# Side-chain preferences of an antibody Fv against a PTS IIB subunit

The target is the lactose/cellobiose-specific IIB subunit of a phosphotransferase system (PTS) from Bacillota, possibly a single domain of the full protein. Such systems couple bacterial sugar uptake to phosphorylation.

Target sequence: MKKILIACGSGVATSTVANQKISAYLDEHGFAGKYKIEQCQVSEVVEKSGNVDFCVSTTLVSGDVKCPVLAGLPLLTGVGLDKLYASILEEMQK

The site has three parts: the G9–G11 loop with the helix that follows it, the T58–L60 loop, and a largely nonpolar stretch from A71 to K83. The binder is an antibody Fv.

Starting design: VH: QVQLQQSGPRLVRPSQTLSLTCAISGDSISAEYDLWSWIRQSPSRGLEWLGRTLYYGEWYNDYAVSVKSRITVNPDTSRNQFTLQLNSVTPEDTALYYCARVGSSILAFDIWGQGTLVTVSS VL: QSALTQPASVSGSPGQSITISCTGTSSDIIFLLFLSWYQQHPDKAPKVLLYEVNKRPSGVSSRFSGSKSGNTASLTISGLQAEDQADYHCSSLGGNYGQVFGGGTKLTVL

Backbone model:
């Protein structure tokens, strides 16, 4: 069971869009029921990073982060999506 | 503070290439999460987004369908600037041209250049 | 992809509230999540007033507020002042992953 943290700087609506896209991708790629997603503000990432397997953030994260952080802006712009999804699959298989 | 300073010619003849430069200070053009854009404004069409460049592991460009066949936006990392080239201009390309940033924390055009009025005429 | 539609002009008197609309098509639902508003005084570059429908950047007066309903976003200016006379533009990030602007609205303060 992988724990995924989704962080956005601009609010709950942005995190929800990112969550929907990642969930759809993972379910289509054989990971249905094999992950849990928590959404947070970017300011909460350092605190929460010790309890998750990796983070996807649509904005820059500062501080002593205890998990890998993937740049998630492609989920909003559509640019670089294949690269981001490949990185997510890599983290799922660790 | 991030600032955008535009430069380039203000008069271009029909069929030539319109070329403008936007110099960035206070931020890096290679910062992931920032989108570096060109926008123009005319009385007949209002504000019109033309295209953008961004860095995400490699360089990407997106262009508005209306100009996609004629436009190039080029980053220049060594000078921390980006350029607009619009080929085969007509008088309909006469407009006030802006460069602008979409910032990652405010997904909106939060920093604008000063504007360059470009006239396309014989 | 549909353009964003704004009224060409609105007017109001000092102290009143006014609302400017920005309407997309039904295919634009994610489009409205990232809608932003800009104020533009004559001979000046636009200035961001609101992003993500209703969020204000630092330094923007609380007299400016935003909302959405269906495919329409709205900018409301309360306590209208003479300095609010300007053009107002809506824009969205993420339609076809490009940007689009509305046609603009001229606000006259009478």
């Amino acid at each position: 069971m992988k724990k995924i943290l989704i962080a956005c700087g601009s609010g709950v609506a942005t995190s929800t869009v990112a969550n929907q896209k990642i969930s759809a991708y993972l379910d289509e790629h054989g990971f249905a029921g094999k992950y849990k997603i928590e959404q947070c503000q970017v300011s909460e990432v350092v605190e929460k990073s010790g309890n998750v397997d990796f983070c996807v953030s649509t904005t820059l994260v500062s501080g002593d982060v205890k998990c890998p952080v993937l740049a998630g802006l492609p989920l909003l712009t559509g640019v670089g999506l294949d690269k981001l999804y490949a990185s997510i699959l890599e983290e799922m298989q660790k | 503070q991030v600032q955008l300073q535009q430069s380039g010619p203000r008069l271009v003849r029909p069929s030539q290439t319109l070329s403008l430069t936007c110099a960035i200070s206070g931020d890096s053009i290679s910062a992931e999460y920032d989108l570096w854009s060109w926008i123009r404004q005319s009385p007949s069409r209002g504000l019109e987004w033309l295209g953008r460049t961004l860095y995400y592991g490699e360089w990407y460009n997106d262009y508005a369908v209306s100009v996609k066949s004629r436009i190039t936006v080029n980053p220049d990392t060594s000078r921390n600037q980006f350029t607009l080239q619009l080929n085969s201009v007509t008088p309909e390309d006469t407009a006030l041209y802006y460069c602008a940033r979409v910032g990652s924390s405010i997904l909106a055009f939060d920093i604008w250049g000063q504007g360059t009025l470009v006239t396309v005429s014989s | 992809q549909s353009a964003l539609t704004q009224p060409a002009s609105v007017s109001g008197s000092p102290g009143q509230s006014i609302t400017i609309s920005c309407t997309g098509t039904s295919s634009d639902i994610i489009f409205l999540l990232f809608l932003s508003w800009y104020q533009q005084h004559p001979d000046k570059a636009p200035k961001v007033l609101l992003y993500e429908v209703n969020k204000r950047p630092s330094g923007v007066s609380s007299r400016f507020s935003g909302s959405k309903s269906g495919n329409t976003a709205s900018l409301t200016i309360s306590g209208l002042q003479a300095e609010d006379q300007a053009d107002y533009h809506c824009s969205s990030l993420g339609g076809n992953y490009g940007q689009v602007f509305g046609g603009g609205t001229k606000l006259t303060v009478l």

Binder residues are marked VH or VL and numbered sequentially along each chain, without an antibody numbering scheme. Unmarked residues belong to the target. Every structure and every effect on binding described here is computed, not measured. Each candidate is compared with the parent sequence, the best design up to that point.

## The light chain and the target helices

The first candidate carries VL F34L, replacing a CDR-L1 phenylalanine that rests against T14 and L76. It is far superior by the score and becomes the parent sequence. The leucine lies against A13, T14 and V17, while VL I30 reaches Q20 and VL L33 reaches T16. VL Y97 exchanges its hydrogen bond to K21 for one to the L75 backbone. A smaller aliphatic side chain probably lets the whole loop settle along the helix.

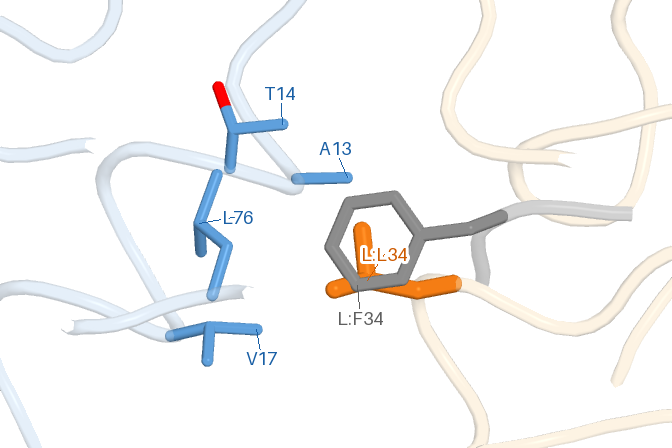
VL F34L beside A13, T14, V17 and L76, with the old side chain in gray, the new one in orange and target residues in blue. The close-ups each come from a single predicted structure, whose polar contacts are dashed; the text goes by what most predictions agree on, which may be fewer bonds.

VL I30L alters the branching of a side chain that touches V17 and Q20. By the score, the result is inferior. Leucine keeps both partners, and elsewhere VL Y97 lets go of L75 as VL L93 meets L76. These contacts do not clearly explain the decline.

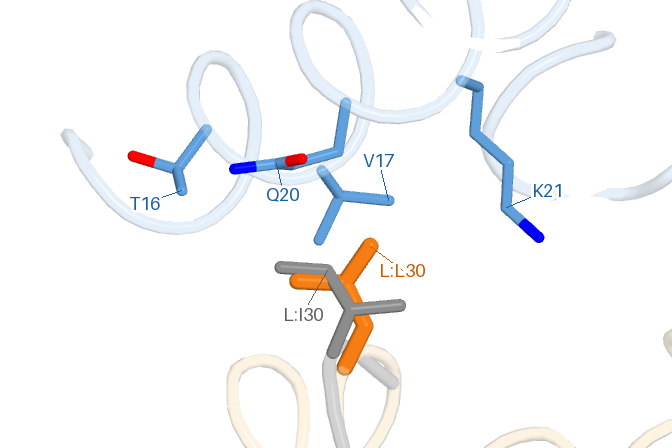
VL I30L with T16, V17, Q20 and K21.

VL L34Y puts a tyrosine where leucine meets A13, T14 and V17. This candidate is inferior to the parent sequence. The Fv shifts, with the tyrosine hydrogen-bonding to T58 and leaning on L76, and its CDR-L1 neighbors lose T16, Q20 and K21. Both aromatic residues at this position contact L76, which suggests that a large ring holds the loop away from the helix.

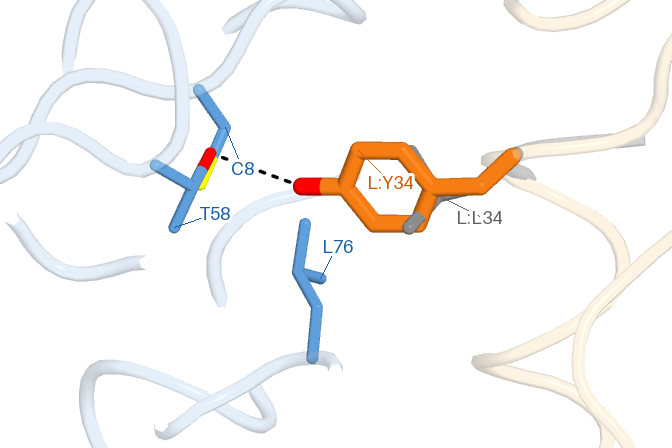
VL L34Y with C8, T58 and L76, the old binder superimposed on the new pose.

## Around the A71–K83 stretch and the neighboring helix

In CDR-H2, VH Y60M replaces a tyrosine lying over V79 and G80. The score is essentially unchanged, so the parent sequence stays. Methionine covers the same residues, implying that nonpolar surface matters more here than the ring or its hydroxyl.

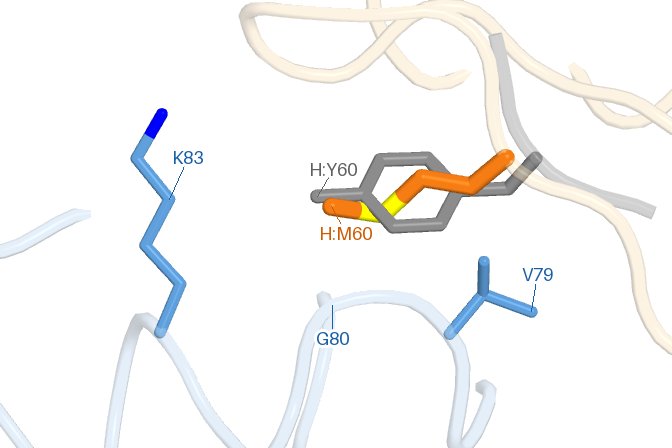
VH Y60M near V79, G80 and K83.

VL Y97I changes the CDR-L3 tyrosine that spans L75 through G78, touches L81 and hydrogen-bonds to the L75 backbone. The mutant is inferior by the score. Isoleucine finds no lasting contact, and the Fv moves, breaking the hydrogen bond from VH R52 to the T77 backbone and the salt bridge from VH E58 to K83. The long, flat tyrosine seems to help orient both chains.

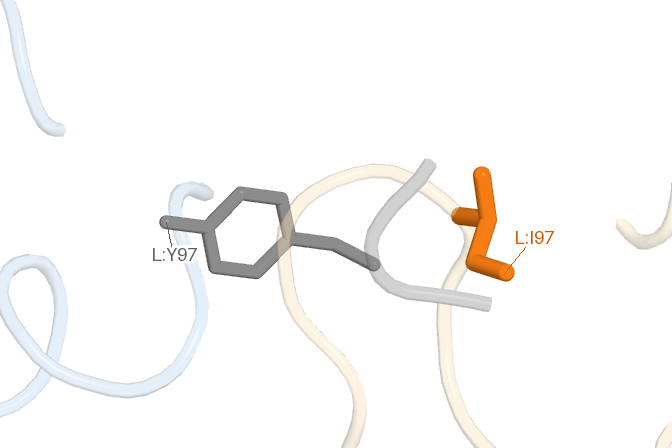
VL Y97I, with the old binder overlaid on the new pose.

The next candidate combines VH R52T with VH L107I. The arginine hydrogen-bonds to the T77 backbone, and the CDR-H3 leucine touches L76. Together the mutations are far inferior, and no reliable binding pose emerges. Threonine is probably too short to replace the arginine's bond, and isoleucine's branch near the backbone may disturb CDR-H3, but the two effects cannot be separated.

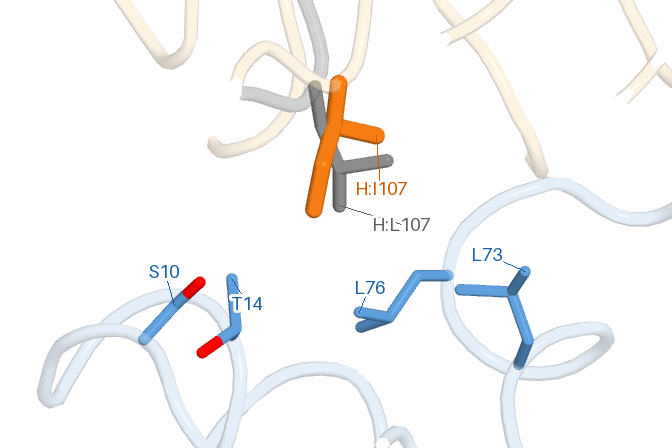
VH L107I with S10, T14, L73 and L76.

VL F31I and VL L34V shrink two residues along the helix, the first touching V17 and K21 and the second A13, T14 and V17. By the score, this pair is far inferior. In a displaced pose, the isoleucine has no stable partner, the valine only grazes T14 and V17, and VL L33 loses V17. The shorter side chains likely leave the surface underfilled, though the share due to each is unknown.

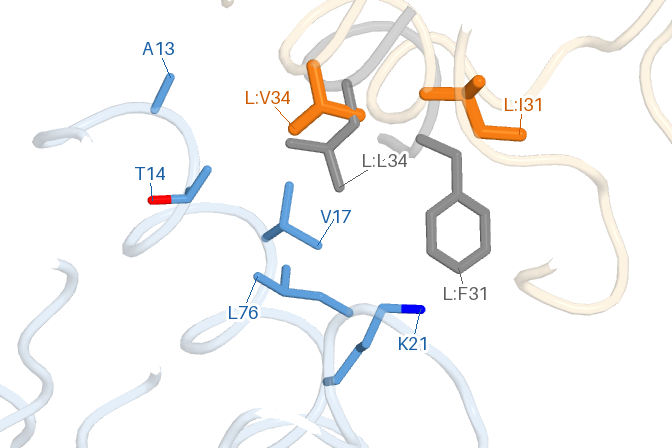
VL F31I and VL L34V with A13, T14, V17, K21 and L76.

In CDR-H1, VH Y33L replaces a tyrosine that contacts L73 in the parent sequence. The candidate scores about level and is not retained. Leucine holds L73 and adds V79, so an aliphatic residue appears adequate in this background.

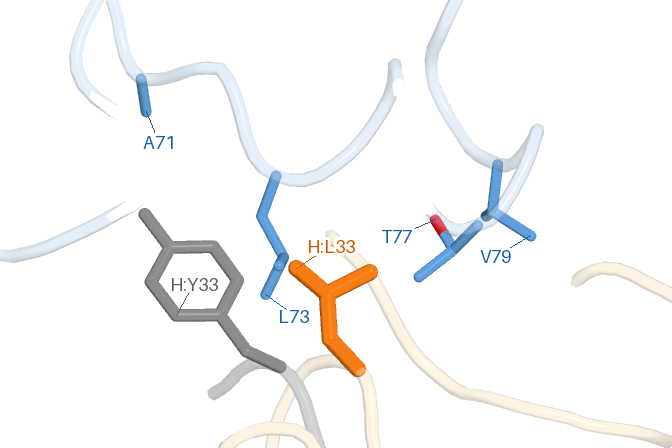
VH Y33L among A71, L73, T77 and V79.

VH Y60D and VL F31L remove an aromatic ring from each chain, one over V79 and G80 and the other against V17 and K21. The combination proves far inferior, and the Fv cannot be placed with confidence. Since methionine is tolerated at VH position 60, a plausible cost is putting a short, charged group on a nonpolar patch. The loss of the VL ring may also contribute.

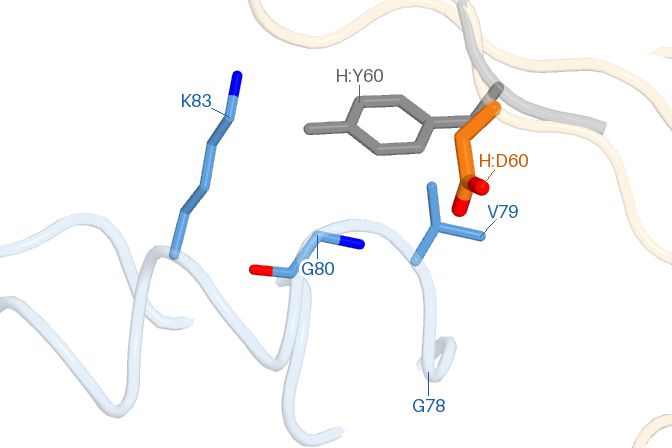
VH Y60D with G78, V79, G80 and K83, the variant superimposed on the earlier design's pose.

## Polar groups around the site

VH E58N and VL E52R replace two glutamates. The first forms the salt bridge with K83, and the second only brushes A13 and T14. This candidate is far inferior by the score and yields no dependable pose. Both mutations make the binder more positive, which may suit a site bearing K21 and K83 poorly, and arginine could also crowd the start of the helix. Neither mutation is tested alone.

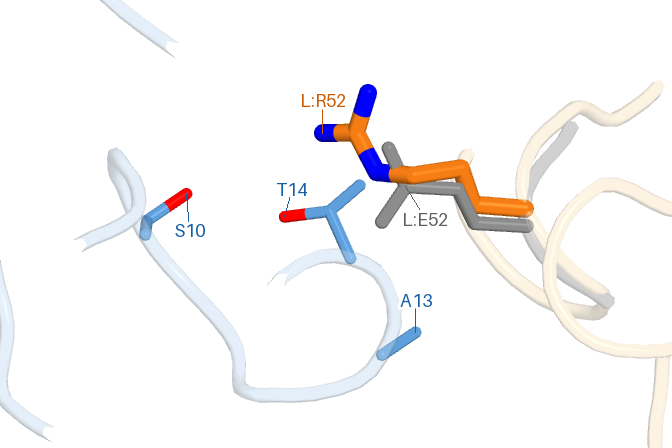
VL E52R with S10, A13 and T14, the variant placed in the earlier design's pose.

VL F31Y adds a hydroxyl to the ring that lies against V17 and K21. The outcome is far inferior to the parent sequence. Tyrosine hydrogen-bonds to K21 but gives up the nonpolar contacts, and VL Y97 loses L75 and L76. Accommodating the hydroxyl apparently draws the ring off the helix, a loss that a bond to a flexible lysine is unlikely to repay.

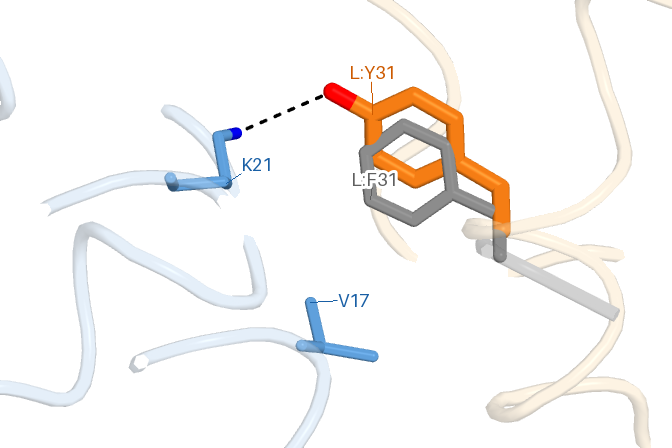
VL F31Y beside V17 and K21.

VH Y56F and VL K55T each remove a group that bonds to the target backbone. The tyrosine bonds to A71 while touching A71 and P74, and the lysine bonds to S10. The score hardly moves, and the parent sequence is kept. Phenylalanine contacts A71, L73 and P74, whereas threonine has no persistent partner. VH Y33 gains the T58–L60 loop as other contacts, with G80 and L76, lapse. The two hydrogen bonds seem either dispensable or offset by the new packing.

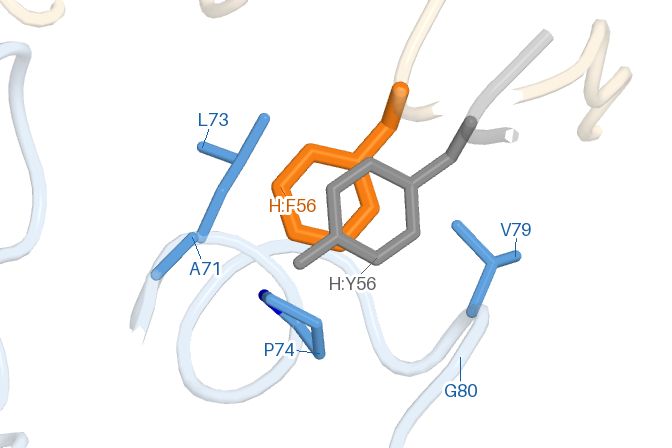
VH Y56F with A71, L73, P74, V79 and G80.

## CDR-H3 and the start of the helix

VH L54A and VH L107S trim two leucines, which touch V79 and L76 respectively. The candidate is superior by the score, and both mutations pass into the parent sequence. Alanine makes no steady contact, but serine hydrogen-bonds to T14, and VH Y33 settles onto T58, T59 and L60. Smaller residues may let the heavy chain seat more comfortably, although neither can take sole credit. The bond from VL Y97 to the L75 backbone disappears, so it is evidently not essential.

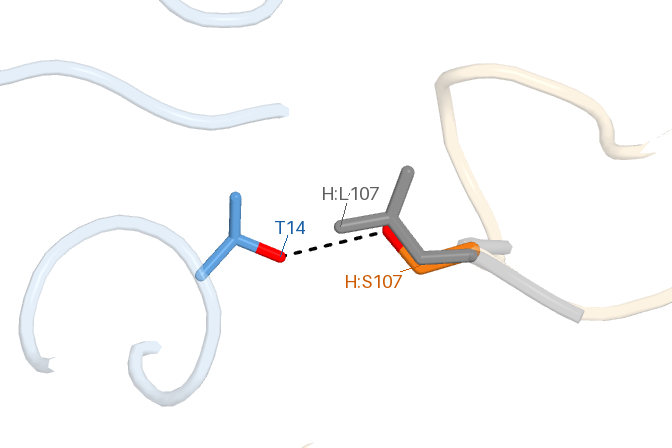
VH L107S beside T14, with the old binder superimposed on the new pose.

VH S105Q lengthens a residue whose backbone hydrogen-bonds to S10. It is on a par with the new parent sequence and is not carried forward. Glutamine keeps that bond and adds one between the two backbones, and VL Y51 also bonds to S10, but VH S107 loses its bond to T14. An interaction made through the main chain plausibly depends little on the side chain.

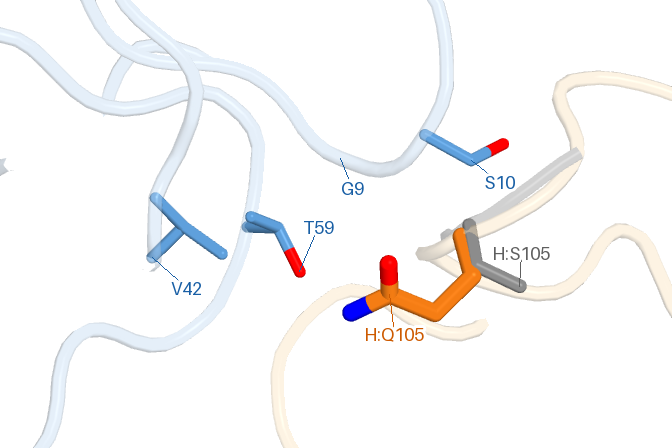
VH S105Q with G9, S10, V42 and T59.

VL L33W introduces a bulky ring where leucine touches T16 and V17. By the score it is inferior. Tryptophan merely skims A13, and although VL E52 gains hydrogen bonds to S10 and T14, VH S105 loses its bond to S10 and VH Y33 leaves L60. The indole is probably too large for the place leucine occupies on the helix.

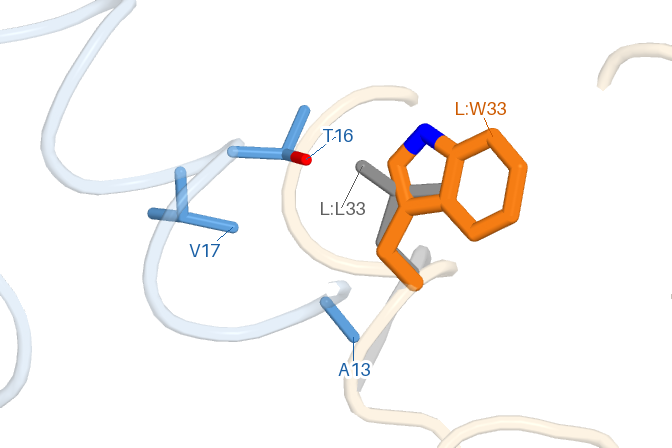
VL L33W beside A13, T16 and V17.

## The T58–L60 loop and the adjoining surfaces

VH E32D shortens an acidic CDR-H1 residue that makes only glancing contact with L60. The candidate is superior by the score and becomes the parent sequence. Aspartate touches L60 just as lightly, so the contacts offer no explanation. An effect on the shape of the loop is possible but conjectural.

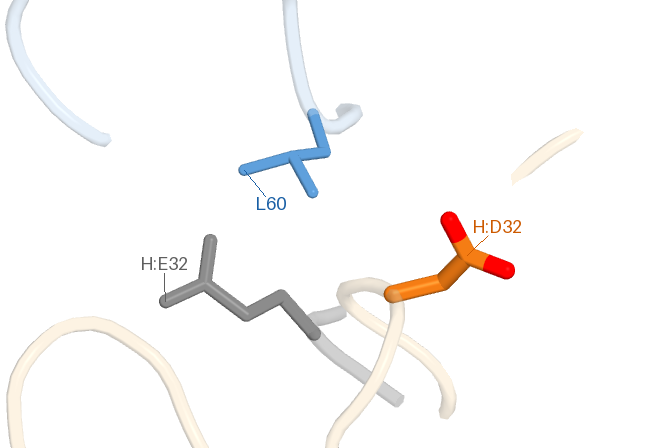
VH E32D next to L60.

VL L34Y and VL Y97S enlarge the residue against A13, T14 and V17 while shrinking the one across L76, T77, G78 and L81. The pair is far inferior, with no trustworthy pose. Tyrosine at VL position 34 is unfavorable alone in an earlier parent sequence, as is replacing VL Y97 with isoleucine, so this candidate probably weakens two light-chain footholds at once.

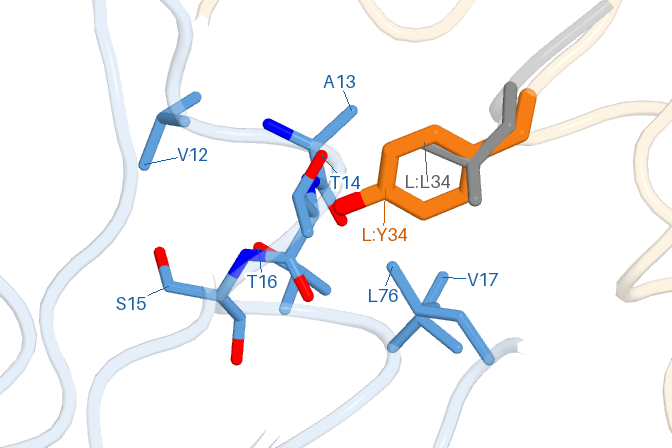
VL L34Y with V12 through V17 and L76, the variant overlaid on the earlier design's pose.

VH Y56K is paired with VH S104H. The tyrosine now touches L73 and P74 and hydrogen-bonds to T77 and the V79 backbone, while the serine touches and bonds to T59. This candidate is inferior by the score. Lysine has no settled contact, histidine only grazes L73, and VH Y33 leaves the T58–L60 loop and meets P74. A charge beside nonpolar residues, extra bulk beside T59, or both could be responsible.

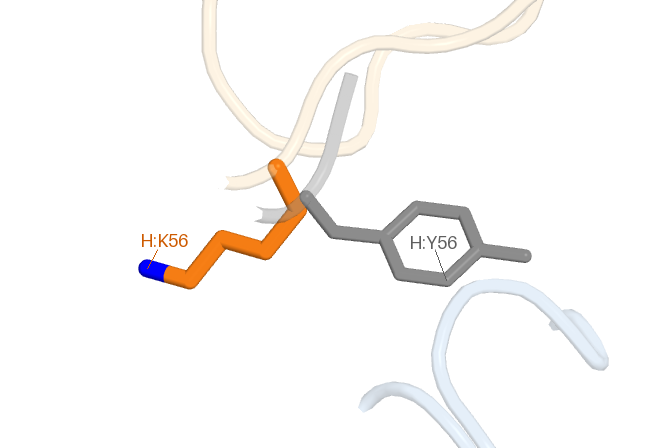
VH Y56K, with the old binder laid over the new pose.

## The interface as a whole

The best design of the series carries VL F34L with VH E32D, VH L54A and VH L107S. It is far superior to the starting design by the score, and its interface is predicted with confidence.

Final design: VH: QVQLQQSGPRLVRPSQTLSLTCAISGDSISADYDLWSWIRQSPSRGLEWLGRTAYYGEWYNDYAVSVKSRITVNPDTSRNQFTLQLNSVTPEDTALYYCARVGSSISAFDIWGQGTLVTVSS VL: QSALTQPASVSGSPGQSITISCTGTSSDIIFLLLLSWYQQHPDKAPKVLLYEVNKRPSGVSSRFSGSKSGNTASLTISGLQAEDQADYHCSSLGGNYGQVFGGGTKLTVL

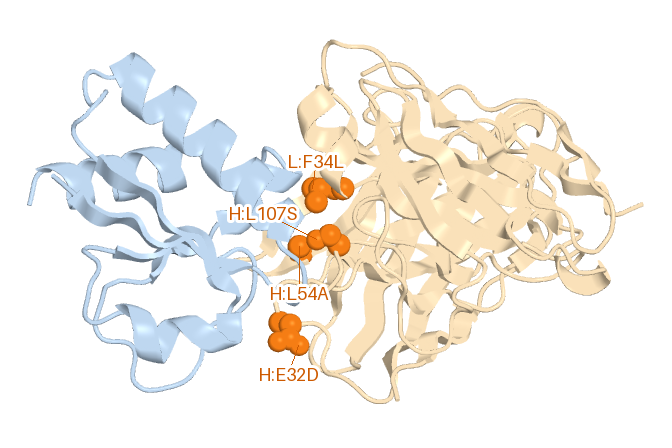
The final complex, with the target in pale blue, the binder in pale orange and side chains that differ from the start as orange spheres.

Along the helix from A13 to K21, the predictions favor a closely fitted nonpolar CDR-L1, made of VL I30, VL F31, VL L33 and VL L34. Leucine at VL position 34 gives the clearest gain. Aromatic rings there, tryptophan at VL position 33, tyrosine at VL position 31 and even leucine at VL position 30 are all disfavored.

On the A71–K83 stretch, the modelled interface rests on the broad ring of VL Y97 and on uncharged, sizeable side chains at VH positions 33, 56 and 60. These three appear more permissive, accepting leucine, phenylalanine and methionine respectively in the backgrounds tested. VH R52 and VH E58 supply polar links to T77 and K83. In CDR-H3, the favored design has serines at VH positions 104, 105 and 107, bonding to T59, S10 and T14, and the middle one also tolerates glutamine. Aspartate is preferred to glutamate at VH position 32, for reasons that remain unclear.

On the weaker evidence of paired mutations, the predictions also argue against placing charges at VH positions 56 and 60, removing VH R52 or VH E58, reversing the charge of VL E52, and shrinking VL F31 and VL L34 together. Above all, they favor side chains sized to cover the target's nonpolar surfaces, and they disfavor trading that coverage for a new hydrogen bond.